The target is the nitrogen fixation protein NifU from Streptomyces, possibly a single domain of it. The binding site spans several helices and the adjoining loops, where nonpolar side chains and histidines lie among many acidic residues.

Target sequence: MPWDDEQARTRVARTEELLTGLDSLPDGLAAARAQAALEALVALYGECLARVVDLAGATGGEQGAGLLRRLAEDELIGHLLLVHDLHPDPVPVRARRAVRELAEELSARGADLEVLELTDTAVRVRLTGGGCGCAAGSPELEQLVREGIAHRAPELERVTVETAPAAPARPLIPVDALLKGVRAPDPVLSARESG

The binder is a 120-residue nanobody with the starting sequence: QVQLVESGGALVQPGGSLRLSCAASGRIFNIVGYRWYRQAPGKEREWVAYISSRRYKPLYEDSVKGRFTISRDDARNTVYLQMNSLKPEDTAVYYCAAEELTLLGLKEYWGQGTQVTVSS

All structures and effects described here are computed, and none rests on a binding measurement. Numbering runs sequentially along each chain rather than by an antibody scheme. Mutations are always in the binder, and each mutant is compared with the parent, the best design up to that point.

The first mutant carries R55G in CDR2, where the arginine lies against target D85 and L86 and hydrogen-bonds to the D85 backbone. The modelled interface deteriorates. No reliable pose emerges, probably because glycine has no side chain to hold this target loop.

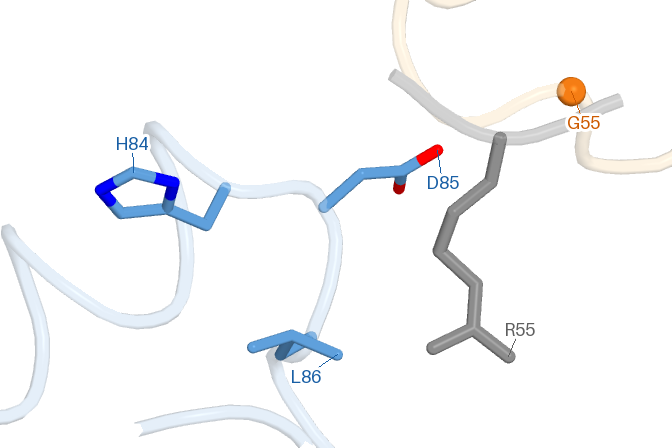
R55G laid onto the parent's pose near target H84, D85 and L86, with the old side chain gray, the new residue orange and target residues blue. The close-ups each come from a single predicted structure, whose polar contacts are dashed; the text follows the consensus of the predictions, so the two can differ.

R27D in CDR1 is combined with L101I and T102A in CDR3. Binder R27 forms a salt bridge with target D23 and a hydrogen bond with T20, L101 rests on target H79, L82 and H151, and T102 contacts target E16 and H151. This mutant is inferior by the score and cannot be placed with confidence. Repulsion between the new aspartate and target D23 is plausible, though the mutations are not separated.

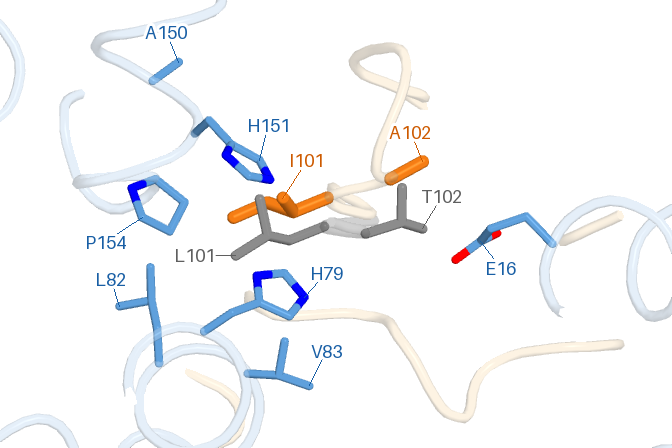
L101I and T102A on the parent's pose, with target E16, H79, L82 and H151.

The next mutant carries R27K, R35K and L103Y. R27 pairs with target D23, and R35 in CDR1 hydrogen-bonds to the backbone of target P154, E155 and L156. L103 in CDR3 touches target V12 and H79, while its backbone bonds to H79 and H151. The modelled interface deteriorates, leaving the pose uncertain. Lysine may not reproduce arginine's spread of hydrogen bonds, and the tyrosine hydroxyl may be costly to bury.

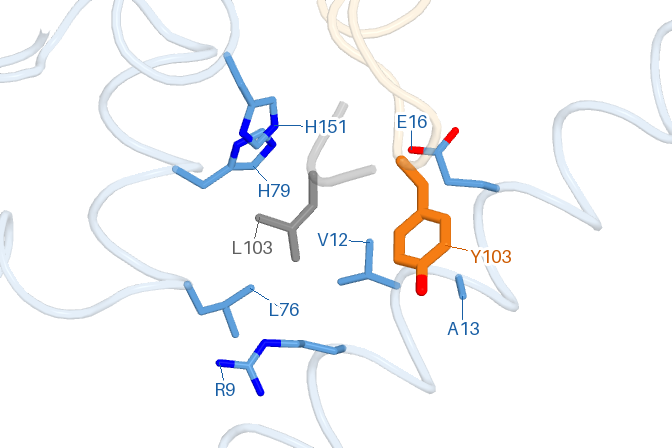
L103Y on the parent's pose, among target V12, L76, H79 and H151.

I28S, V32L and L103G alter two CDR1 contacts, I28 on target E39 and V32 on target V83 and P154, along with L103 on target V12 and H79. By the score, the combination is inferior. No dependable contacts can be assigned, but the nonpolar surface removed at binder positions 28 and 103 is a likely cost.

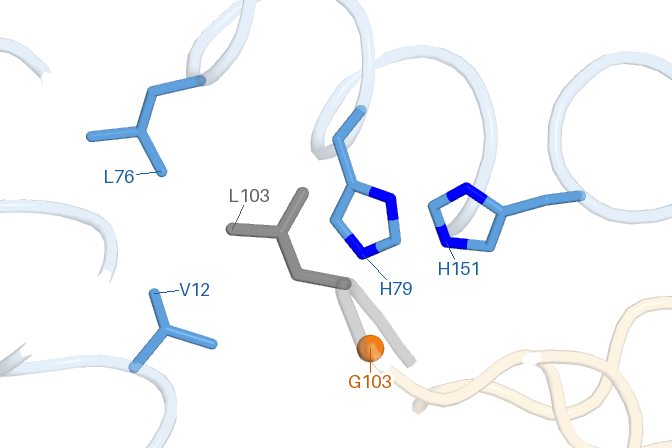
L103G on the parent's pose, with target V12, L76, H79 and H151.

L104A shortens a CDR3 leucine that lies against target A13 and E16. The modelled interface deteriorates, and the binder has no well-defined position. Alanine may be too small to cover the target surface or support the local shape of CDR3.

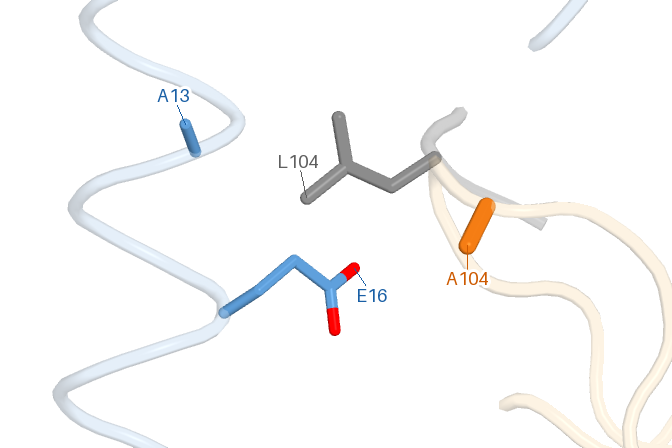
L104A on the parent's pose, beside target A13 and E16.

R35W, S52Q and R55H replace hydrogen-bonding residues: R35 engages the target backbone from P154 to L156, while S52 and R55 in CDR2 engage target D85. The result is inferior by the score, with no trustworthy pose. Each replacement can still form hydrogen bonds, but perhaps not with the reach and geometry these loops require.

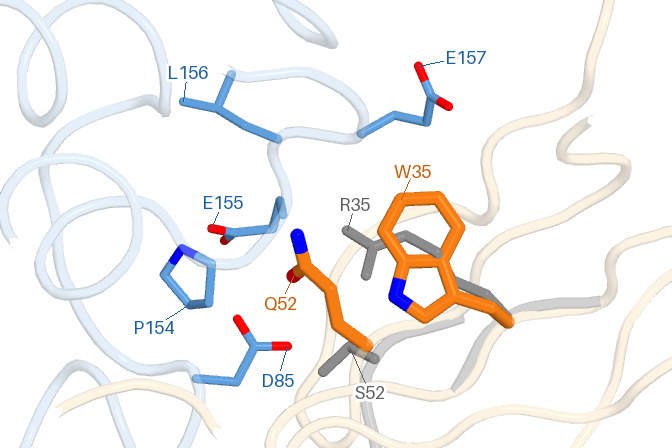
R35W and S52Q on the parent's pose, with target D85 and P154 to E157.

I28N, L103N and G105T introduce polar side chains where I28 meets target E39, L103 meets target V12 and H79, and G105 in CDR3 grazes target H151. The modelled interface deteriorates. The pose is unresolved, and either lost nonpolar packing or reduced loop flexibility could contribute.

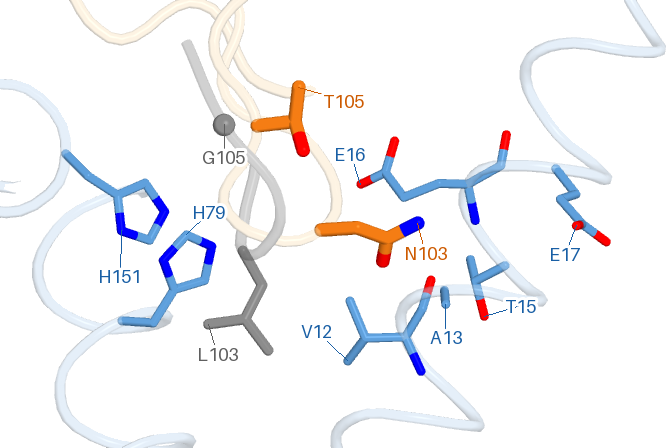
L103N and G105T on the parent's pose, near target V12, E16, H79 and H151.

L103N alone replaces the leucine lying on target V12 and H79. It is inferior by the score and gives no reliable pose, so the starting design remains the parent. Asparagine is close to leucine in size, which suggests that this spot favors a hydrophobic side chain.

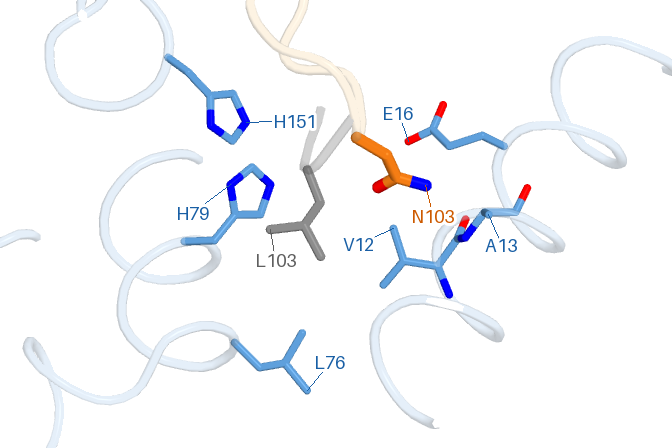
L103N on the parent's pose, with target V12, L76, H79 and H151.

G33H in CDR1 and S53N in CDR2, both at positions without a steady target contact, accompany L103F at the contact with target V12 and H79. The modelled interface improves greatly, and this mutant becomes the parent. F103 retains the leucine's contacts and also reaches target R9, E75 and L76, while H33 settles on target P154 and N53 has no steady partner. Elsewhere, binder R54 gains a salt bridge to target E47, R55 gains a hydrogen bond from its backbone to target D85, and L104 loses contact with target E16. The phenyl ring probably fills the space between the helices better, but its share of the gain is not isolated.

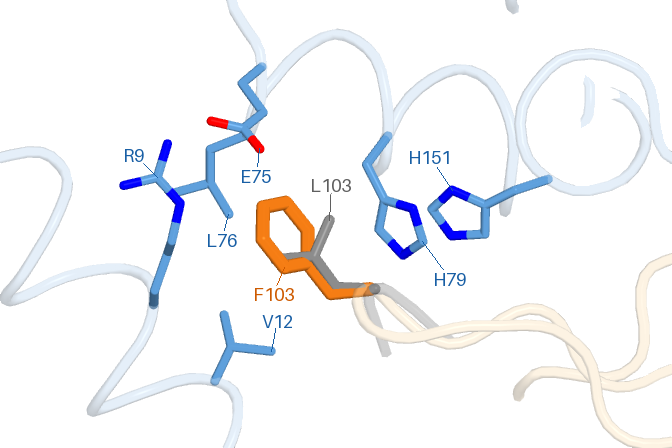
L103F among target R9, V12, E75, L76, H79 and H151.

G26Q, R55W and T102Q span all three CDRs. G26 only brushes target Q35, R55 bonds to target D85, and T102 contacts target E16 and H151. The mutant is far inferior by the score. Its pose is uncertain; losing the arginine's hydrogen bond would fit the R55G result, although the glutamines may also matter.

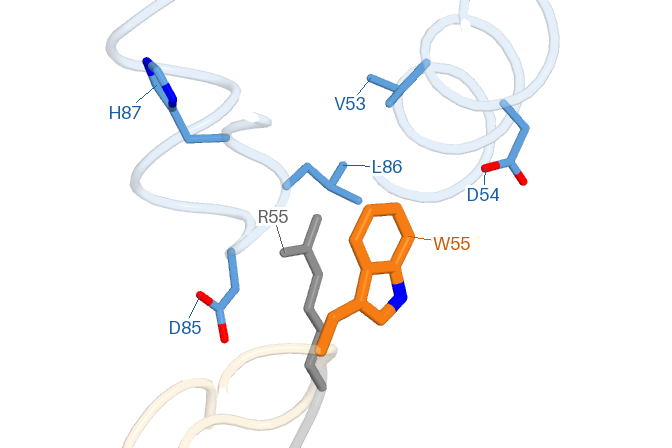
R55W with target V53, D54, D85, L86 and H87.

F29L changes a CDR1 phenylalanine nestled among target L19, L38, E39 and V42. The modelled interface deteriorates sharply, and no credible pose remains. Leucine is also hydrophobic, so the ring's size and flat shape appear to matter.

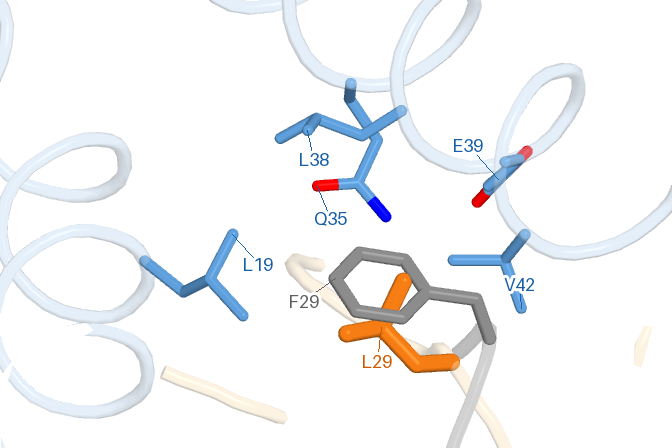
F29L with target L19, Q35, L38, E39 and V42.

R35E reverses the charge of the residue that bonds to the target backbone from P154 to L156 and lies against E157. By the score it is far inferior, without a settled pose. Glutamate cannot donate hydrogen bonds to backbone carbonyls and is probably repelled by target E155 and E157.

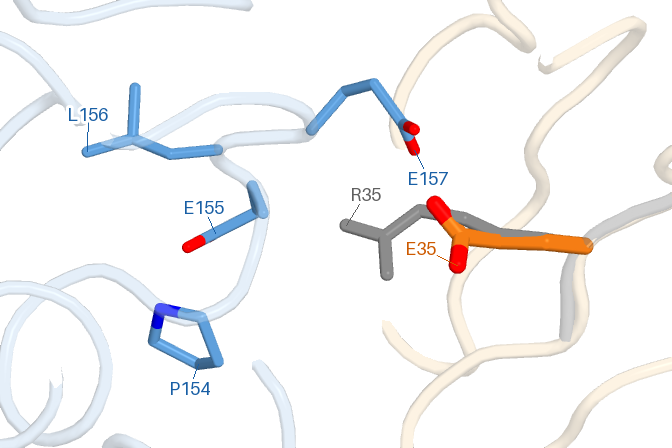
R35E on the parent's pose, beside target P154, E155, L156 and E157.

L104V trims the CDR3 leucine that now rests on target A13. The modelled interface improves, and the mutation is carried forward. V104 only skims target H151, while binder F103 exchanges a backbone hydrogen bond to target H79 for one to E16. The valine's own contacts do not explain the gain. Its branched side chain may support the loop in a way that alanine, tested in an earlier parent, does not.

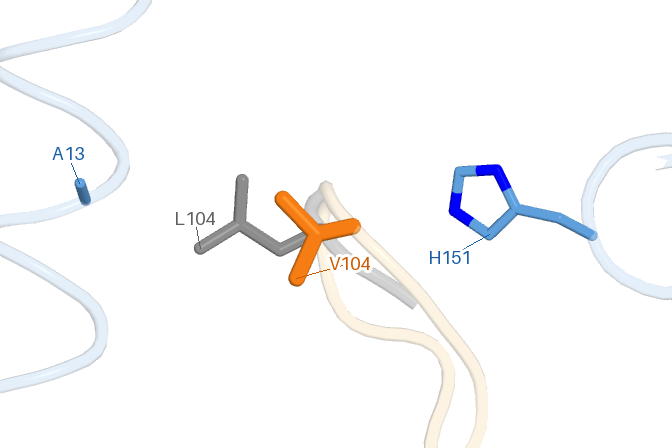
L104V with target A13 and H151.

N30S alters a CDR1 residue in marginal contact with target V83. The mutant is superior by the score and becomes the parent. S30 hydrogen-bonds to target E39 through both backbone and side chain, suggesting that the short serine lets the loop fit around the carboxylate. Binder R27, I31 and T102 gain packing on target D23, V83 and E16, respectively. Binder F103 loses its bond to target E16, and L106 its contact with target P154.

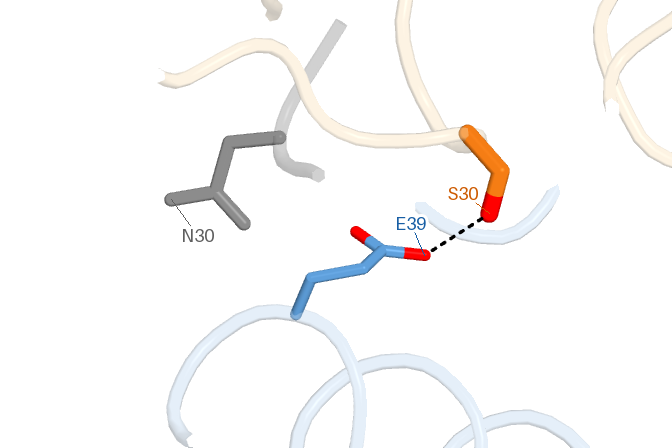
N30S beside target E39, with the previous binder laid onto the new pose.

R35Y replaces an arginine that, in this parent, bonds to the backbone of target P154 and forms a salt bridge with E157. The modelled interface deteriorates severely, and the binder cannot be placed reliably. As with the other replacements here, the likely cause is loss of the guanidinium group, which combines positive charge with broad hydrogen bonding.

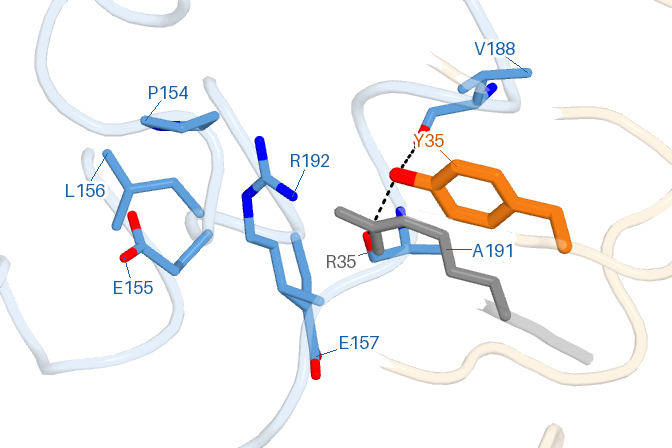
R35Y with target P154 to E157, V188, A191 and R192.

S52K, R54Q and F103T come together. S52 bonds to target D85, and R54 in CDR2 pairs with target E47, touches L86 and bonds to the backbone of G46 and H84. F103 sits among target V12, L76, H79 and L80. This combination is far inferior by the score and lacks a dependable pose. Loss of the salt bridge, loss of the ring and crowding by lysine are all possible causes.

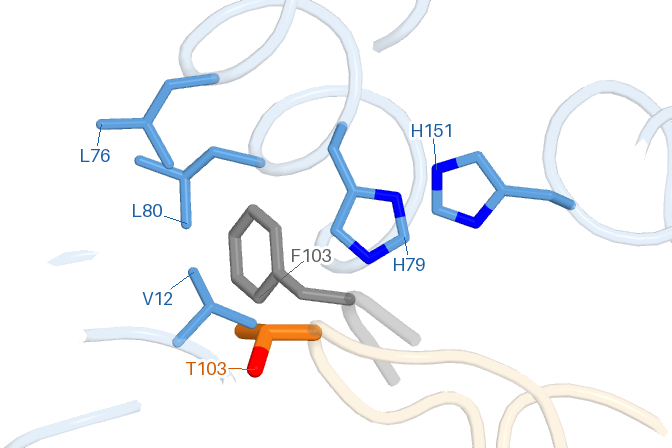
F103T with target V12, L76, H79, L80 and H151.

R55K is joined by E99D and T102A in CDR3. R55 holds target D85 and L86, E99 lightly touches target P154, and T102 lies on target E16 with a backbone bond to H79. The modelled interface deteriorates, so the parent is retained. K55 still contacts target D85 but loses L86 and the bond to the D85 backbone. D99 has no steady partner, and A102 only grazes target E16 and V83. Binder R27, H33 and L101 also lose some packing, whereas F29 and V104 gain some. Several small losses probably add up.

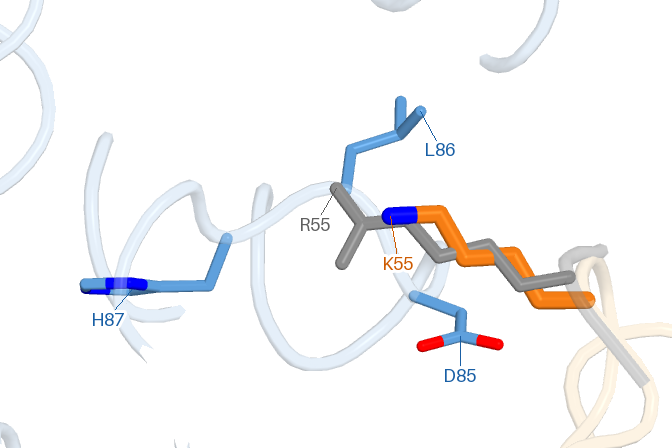
R55K with target D85, L86 and H87.

The best design overall carries N30S, G33H, S53N, L103F and L104V. It is far superior to the start by the score, and its interface is predicted with moderate confidence.

Final sequence: QVQLVESGGALVQPGGSLRLSCAASGRIFSIVHYRWYRQAPGKEREWVAYISNRRYKPLYEDSVKGRFTISRDDARNTVYLQMNSLKPEDTAVYYCAAEELTFVGLKEYWGQGTQVTVSS

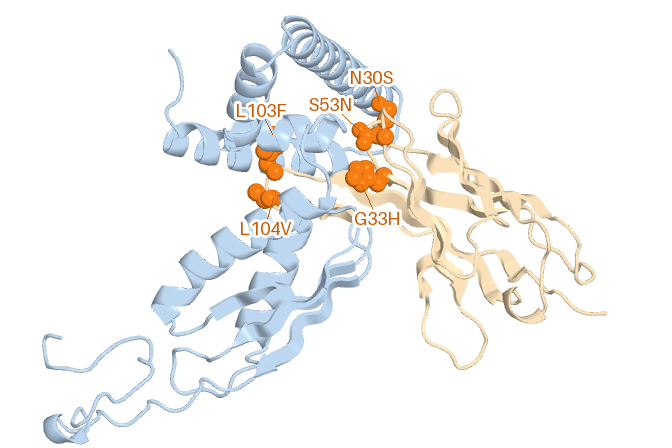
The final complex, with the target pale blue, the binder pale orange and side chains that differ from the start as orange spheres.

The predictions favor a binder with hydrophobic anchors on the target's helices: F29 against target L38 and E39, and F103 among target V12, L76, H79 and L80, with binder L101 packed alongside. For the acidic surroundings they favor arginines, with R35 at target P154 and E157, R55 at target D85 and, on less direct evidence, R54 at target E47. Small hydrogen-bonding residues suit the closest carboxylates, S30 at target E39 and probably S52 at target D85, and valine is the preferred residue tested at binder position 104.

On the evidence of single mutants, the predictions argue against leucine at binder position 29, glutamate or tyrosine at 35, glycine at 55, asparagine at 103 and alanine at 104. Lysine also appears to be a poor substitute for the interface arginines, although it is tested only alongside other mutations.